Target, a bacterial HypC/HybG/HupF family hydrogenase formation chaperone: MCLAIPMKVIEVKEETAKVECEGIIRDVNIQFLKGVKKGDYLIIHAGIAIEKLDKKEAEKTLRIIKNEIYR

Starting antibody Fv: VH: EVQLQQSGAELVKPGASVKLSCTASGFSITGLLIHWVKQRPEKGLEWIGRIRPRDGDTKYDPKFQDKATITADTSSNTAYLQLSSLTSEDTAVYYCAGQSPDNSVYWGQGTTLTVSS VL: DIQMTQSPASLSASVGETVTITCRASGNISYFLAWYQQKQGKSPQLLVYNADKLADGVPSRFSGSGSGTQYSLKINSLQPEDFGSYYCQHNYRYPYTFGGGTKLEIK

Structure prediction before any mutation:
Amino acid sequence: MCLAIPMKVIEVKEETAKVECEGIIRDVNIQFLKGVKKGDYLIIHAGIAIEKLDKKEAEKTLRIIKNEIYR
Amino acid sequence: EVQLQQSGAELVKPGASVKLSCTASGFSITGLLIHWVKQRPEKGLEWIGRIRPRDGDTKYDPKFQDKATITADTSSNTAYLQLSSLTSEDTAVYYCAGQSPDNSVYWGQGTTLTVSS
Amino acid sequence: DIQMTQSPASLSASVGETVTITCRASGNISYFLAWYQQKQGKSPQLLVYNADKLADGVPSRFSGSGSGTQYSLKINSLQPEDFGSYYCQHNYRYPYTFGGGTKLEIK
């Protein structure tokens, strides 16, 4: 499990998506979201995508998290 | 606590249509996916389809696509299953099940439909 | 469509025994597998989701496992309340098909 950080969509098939975080790829359920596309950033809880983040906001969040982790 | 209350038993003649209901309490159906499941003893559980009430999106098992129509009315917090051109093969218990994004699943009590000539 | 082959169709066991029920998917379902319990005359109830996660309130004597196309539900130390029917279901791609069911009866 990546922490509650944005995970990037690398593939979408029907109501599942493959997402990536720090080199880890996993399948997640996207049934509760509309219009998920490759390149979107998602928040995952217990295998289910619960929120789609704006790309700019997701990238900003990832930069902040990266700075906190690698300090 | 989420509860799903289904409409009462139906006895109908072949060729008719019927509309079964599933009303949620304790939670808005816009936060759920509503699935419909058919059960006959010799066939076990069969997934009919589901609706996402928030936007009305539906998916069906192809074998039910010409038999079943799933709808929802968010103002009454109710999902519906309409079955058309009824035959004896439609005699079964029909369940609604509410799927929550926290992985919980809530089942209605089931509605018995009997199609008898 | 992905079909679920569940075995055995029926099973007799005594209280205290350990039993295993299996489901085979006709294609990869990537851990998108649930197990349901249904007691006579009642609605199904979720036992396991995502192949190996117990639903809230489910006793730890239940466990799910598997990957790819092969999945199992294990019940350790059977209790009287465990007898009934069990179904697997995948939710990887539509349609979300169920296995044929397993009736677990008291020996």

The site combined strand residues of the target (K13, T16, R26 to N29, H45, I48, I50) with its loops (E14, E15, Q31 to K34, A46, G47). VH and VL are each numbered sequentially, without an antibody numbering scheme. All structures and binding outcomes were computed, and none was checked by experiment. Each step edited the incumbent, the best design up to that point.

## Step 1: VH L33F

With VH L33F, predicted binding got worse, and the edit was dropped. The CDR-H1 leucine had packed against target Q31 and F32, whereas the phenylalanine variant could not be placed reliably. A rigid ring may have been too bulky here.

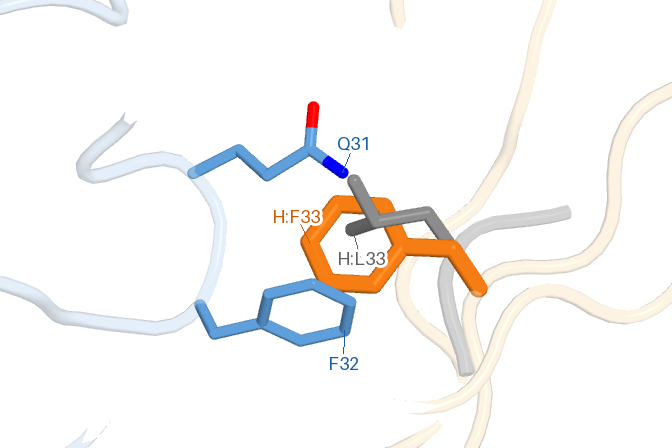
VH L33F near target Q31 and F32, with the old side chain gray, the new one orange and target residues blue. Only one of the repeated predictions is pictured each time, with dashes for its possible hydrogen bonds; the text follows the consensus of the predictions, so the two can differ.

## Step 2: VL Y96Q

According to the structural model, VL Y96Q increased binding, and it entered the incumbent. The CDR-L3 tyrosine had touched and hydrogen-bonded to target Q31. Glutamine kept that bond while also touching and bonding to target E15, suggesting that a flexible amide suited these polar neighbours. Elsewhere, VL Y31 settled against target D27, and VH D55 left target K34.

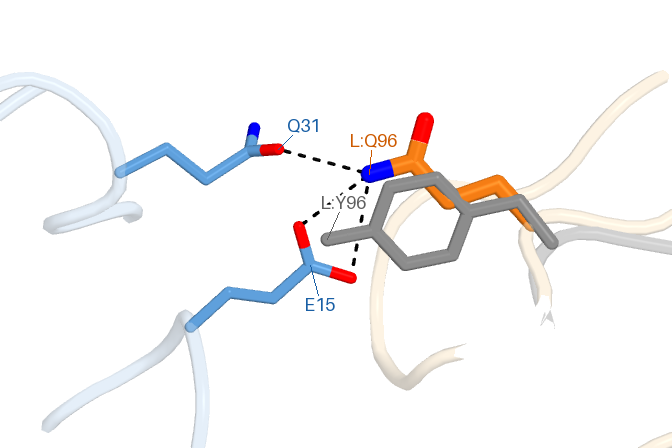
VL Y96Q with target E15 and Q31.

## Step 3: VH L33P

The binder bearing VH L33P was predicted to fall far below the incumbent. No dependable pose emerged. Proline is shorter than leucine and constrains the backbone, so packing on target Q31 and F32 probably needed leucine's particular shape.

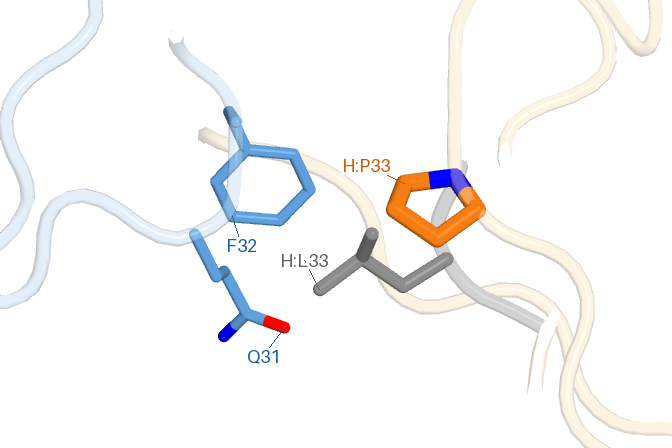
VH L33P with target Q31 and F32.

## Step 4: VH L32W and VL S30Y/N50L

VH L32W with VL S30Y/N50L strongly disfavored predicted binding. VH L32 had only grazed target F32, but VL S30 had hydrogen-bonded to target D27, and VL N50 in CDR-L2 to the backbone of target A46. Replacing these small polar residues may have been costly, although the pose was uncertain and no edit was isolated.

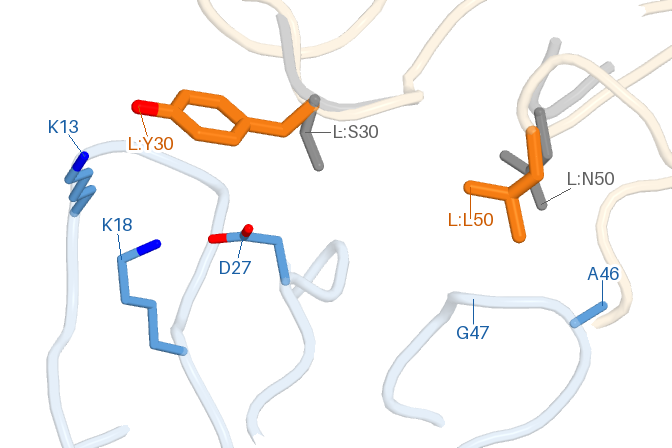
VL S30Y/N50L with target K13, K18, D27, A46 and G47.

## Step 5: VL Y92V

Under VL Y92V, the modelled interaction was weaker. Valine still lay against target T16, as the CDR-L3 tyrosine had, and VH Q99 gained a hydrogen bond to target Q31. The contacts did not explain the decline, though valine offers less surface.

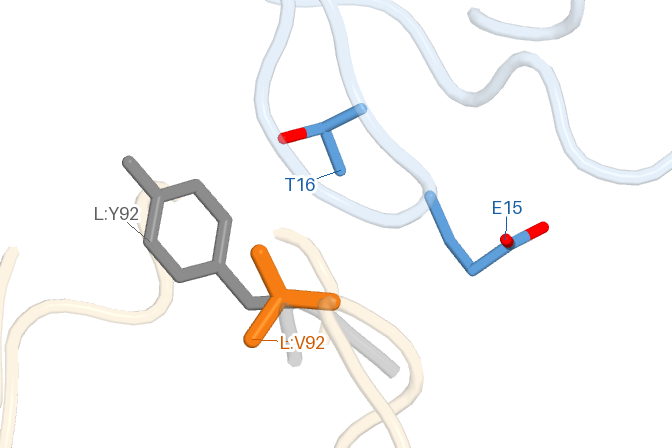
VL Y92V with target E15 and T16.

## Step 6: VH Q99W/P101K/N103S

When it came to VH Q99W/P101K/N103S, predicted binding got much worse. In CDR-H3, Q99 and P101 had rested on target F32, while N103 had bonded to the backbone of target A46 and touched target I48. The altered loop gave no trustworthy pose, and the loss could not be assigned to one edit.

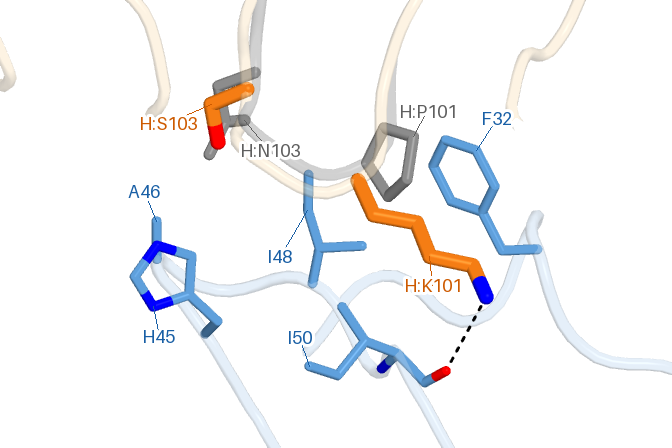
VH P101K/N103S with target F32, H45, A46, I48 and I50.

## Step 7: VL Y31A

The model indicated that VL Y31A decreased binding. The CDR-L1 tyrosine had packed on target D27 and hydrogen-bonded to its backbone. Alanine made no lasting contact, presumably because it lacked the reach.

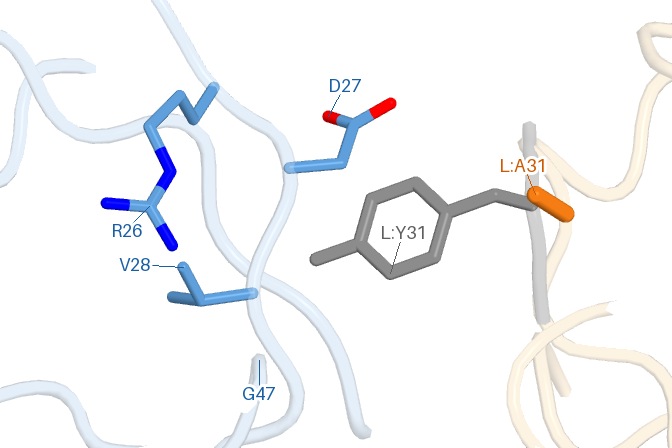
VL Y31A with target R26, D27, V28 and G47.

## Step 8: VH L32F

The binder bearing VH L32F was predicted to perform about like the incumbent, which stayed in place. Leucine and phenylalanine both merely brushed target F32, so the ring appeared to add nothing at this edge of CDR-H1.

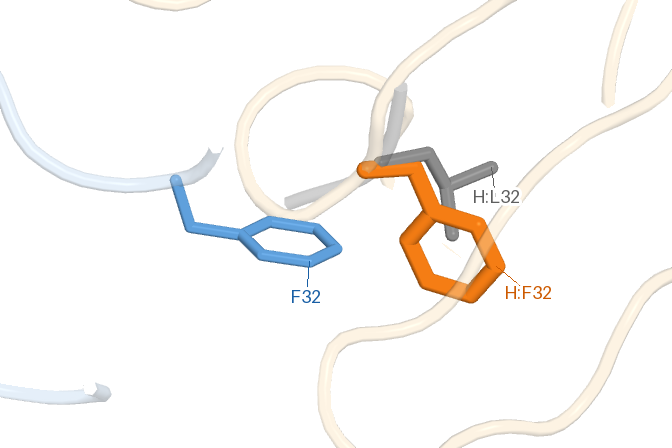
VH L32F with target F32.

## Step 9: VL Y94R

VL Y94R, in CDR-L3, favored predicted binding and was carried forward. Tyrosine had touched and hydrogen-bonded to target E15. Arginine gave up those contacts, kept the backbone hydrogen bond to target E14 and added a salt bridge with that glutamate. A positive charge seemed well matched to this acidic loop.

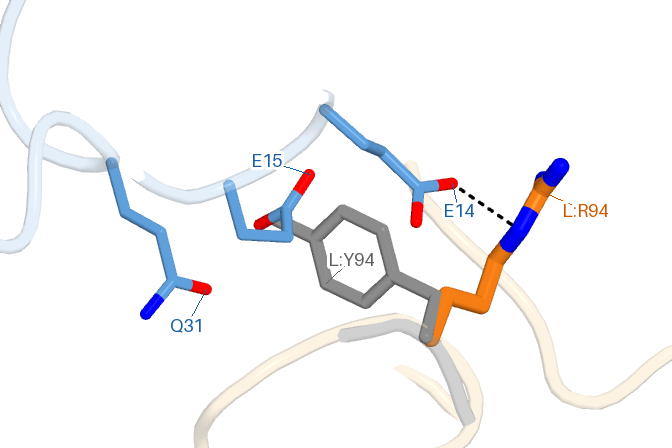
VL Y94R with target E14, E15 and Q31.

## Step 10: VH N103G and VL N91D/R93S

Under VH N103G with VL N91D/R93S, the computed interaction was strongly disfavored. Glycine lost the hydrogen bond from VH N103 to the backbone of target A46. VL D91 gained one to target N29, and VL position 93 remained marginal to target E14 and E15. The lost bond may have mattered, as may the more negative CDR-L3 beside those glutamates, but the effects were not separable.

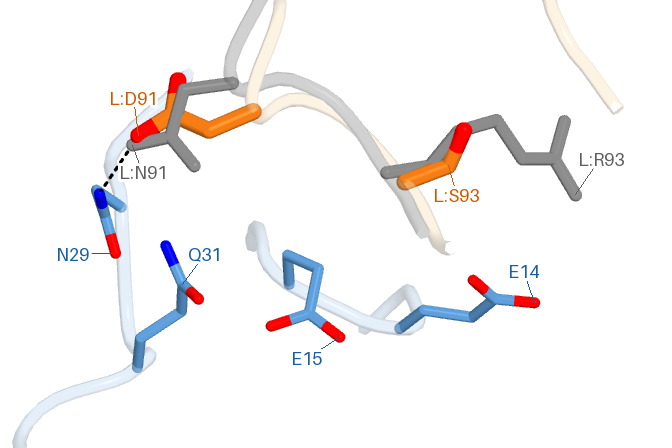
VL N91D/R93S with target E14, E15, N29 and Q31.

## Step 11: VH R50Y and VL S30K/Y92R

With VH R50Y and VL S30K/Y92R, predicted binding got far worse. In CDR-H2, the salt bridge from VH R50 to target E15 became a hydrogen bond. VL K30 paired with target D27 but approached target K18, and VL R92 bonded to target T16 but approached target K13. VL Y31 also lost target D27, while VL R94 switched its salt bridge from target E14 to E15. Repulsion from the lysines plausibly contributed, though no edit was tested alone.

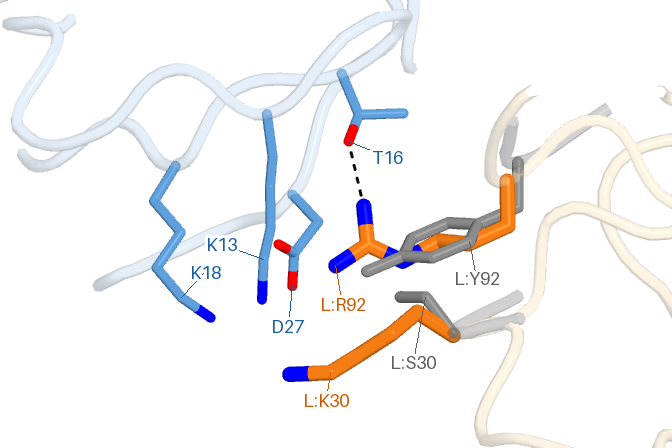
VL S30K/Y92R with target K13, T16, K18 and D27.

## Step 12: VL F32D

According to the model, VL F32D sharply decreased binding. This CDR-L1 ring had covered target T16, D27, V28 and N29. The aspartate variant had no reliable pose, probably because it removed broad packing and brought a negative charge toward target D27.

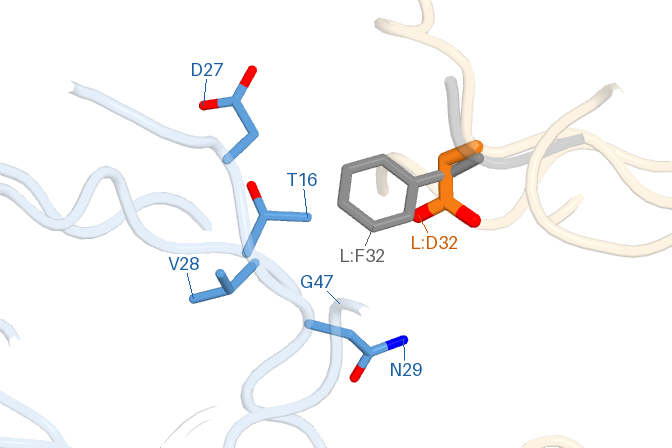
VL F32D with target T16, D27, V28, N29 and G47.

## Step 13: VH D102W

The binder bearing VH D102W underperformed the incumbent in the prediction. The CDR-H3 aspartate had scarcely reached target H45, whereas tryptophan packed against it. That added contact did not account for the decline; the loop may have accommodated bulk poorly.

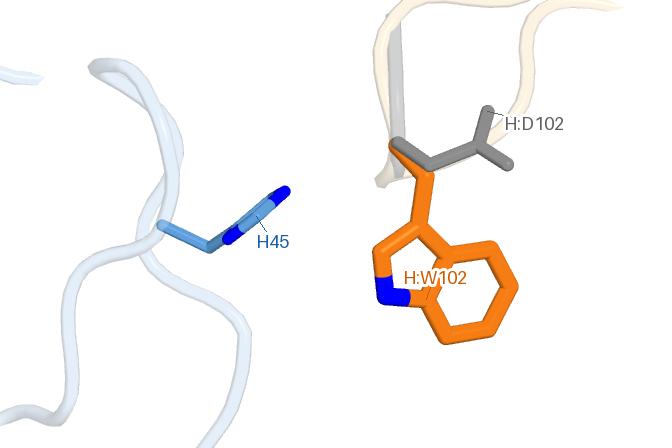
VH D102W with target H45.

## Step 14: VH P101K/D102S and VL N91T

VH P101K/D102S with VL N91T favored predicted binding, and all three entered the incumbent. VH K101 kept proline's contact with target F32 and extended to target I50, probably through its long aliphatic stem. VH S102 only skimmed target H45 and A46, as VL T91 did target Q31.

VH R50 gained a hydrogen bond to target Q31, and VH Q99 loosened from target F32. VL R94 traded its backbone bond to target E14 for packing there. No single edit could be credited, but the lysine, also present in step 6, was evidently acceptable in this company.

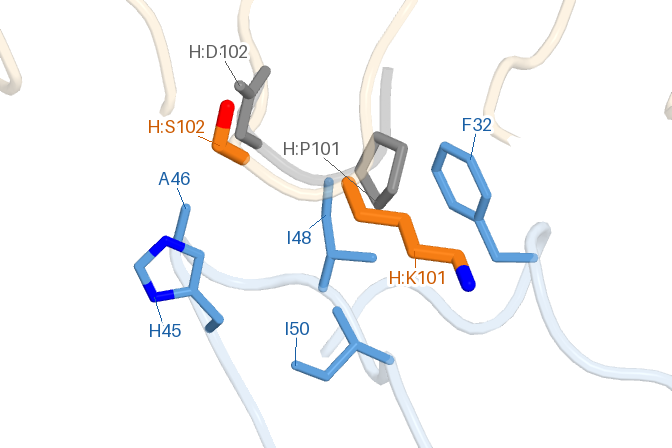
VH P101K/D102S with target F32, H45, A46, I48 and I50.

## Step 15: VH K101W

Under VH K101W, the modelled interaction was much weaker. Tryptophan touched target F32 and I50 just as lysine had, and VL R94 regained its backbone bond to target E14. The contacts left the drop unexplained, although lysine's slimness or charge may have mattered.

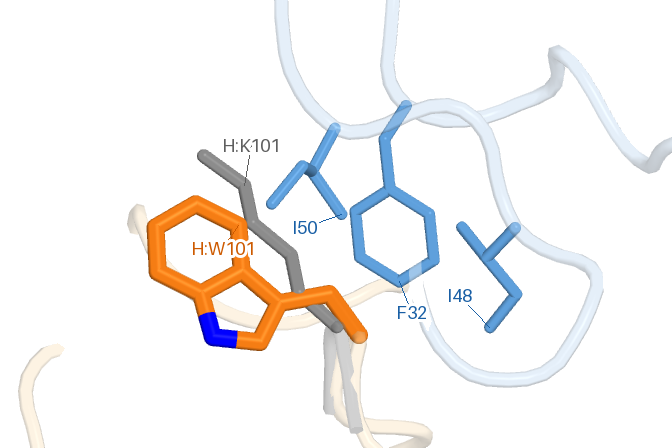
VH K101W with target F32, I48 and I50.

## Step 16: VH Q99L

As for VH Q99L, predicted binding stayed about where it was, and the edit was not kept. Leucine packed on target F32 and I48, which glutamine had only grazed, and VL R94 gained contacts with target E14 and E15. However, VH R50 lost its bond to target Q31 and VL Y31 left target D27, so gains and losses may have cancelled.

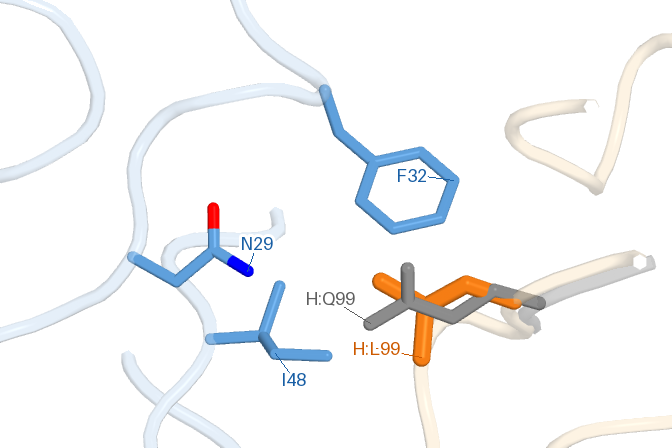
VH Q99L with target N29, F32 and I48.

## Step 17: VH L32R

The structural model had VH L32R decreasing binding. Arginine, like leucine, hardly met target F32, although VH Q99 resumed packing there. The contacts offered no clear cause. Since phenylalanine had been tolerated, this position may prefer an uncharged side chain.

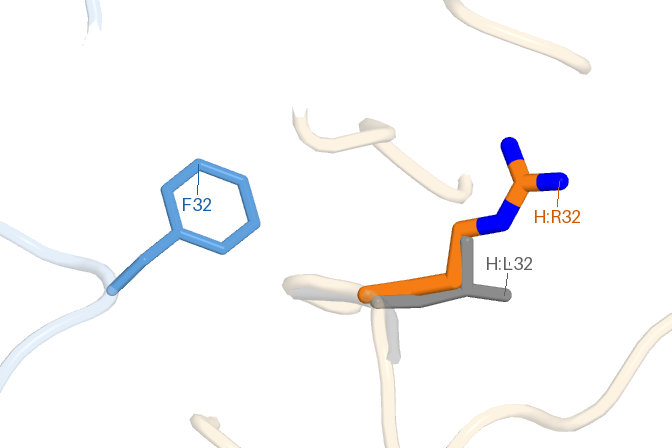
VH L32R with target F32.

## Step 18: VH S102I

The binder bearing VH S102I was predicted to do far worse than the incumbent. Serine had sat lightly beside target H45 and A46, and the isoleucine variant could not be positioned with confidence. Together with the tryptophan result, this suggested that large hydrophobic side chains fit poorly here.

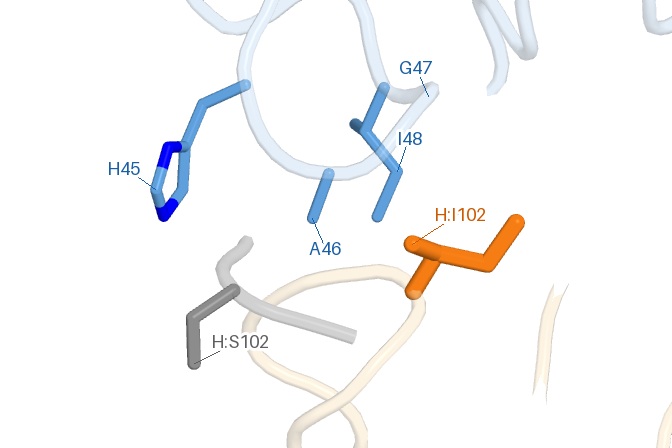
VH S102I laid onto the earlier design's pose, with target H45, A46, G47 and I48.

## Final design

The best design carried VH P101K/D102S and VL N91T/Y94R/Y96Q. Its predicted binding was far better than that of the starting Fv, with moderate confidence in the modelled interface.

Final sequence: VH: EVQLQQSGAELVKPGASVKLSCTASGFSITGLLIHWVKQRPEKGLEWIGRIRPRDGDTKYDPKFQDKATITADTSSNTAYLQLSSLTSEDTAVYYCAGQSKSNSVYWGQGTTLTVSS VL: DIQMTQSPASLSASVGETVTITCRASGNISYFLAWYQQKQGKSPQLLVYNADKLADGVPSRFSGSGSGTQYSLKINSLQPEDFGSYYCQHTYRRPQTFGGGTKLEIK

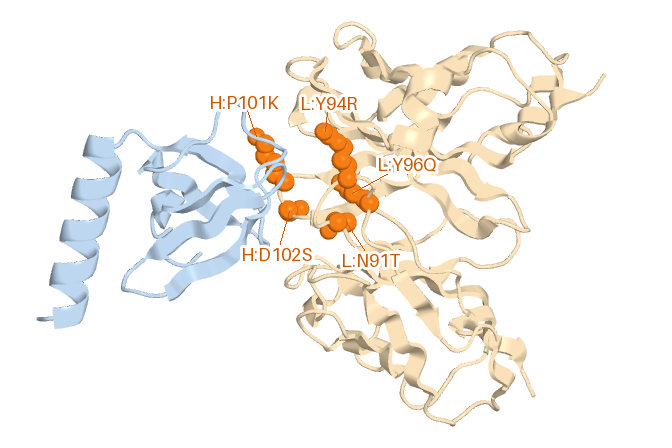
The whole final complex, with the target pale blue, the binder pale orange and side chains that differ from the start as orange spheres.

## What the target wants

At the target's acidic E14 and E15 and nearby Q31, the predictions favored positive and polar partners: arginine at VL 94 and glutamine at VL 96, alongside the retained VH R50. Along target T16 and D27 to N29, they favored aromatics at VL 31, 32 and 92, with VL S30 bonding to target D27.

Around target F32 and I50, the preferred design used leucine at VH 33 and a slender lysine at VH 101, while VH R52 packed on target F32 and bonded to the backbone of target Q31. VH 102 did best when small and polar. Asparagines at VH 103 and VL 50 bonded to the backbone of target A46, though neither was tested alone.

The predictions argued against stripping the VL aromatics, placing phenylalanine or proline at VH 33, arginine at VH 32 or tryptophan at VH 101, and putting hydrophobic bulk at VH 102. More tentatively, they disfavored positive charges near target K13 and K18. Added packing alone was no guarantee of better predicted binding.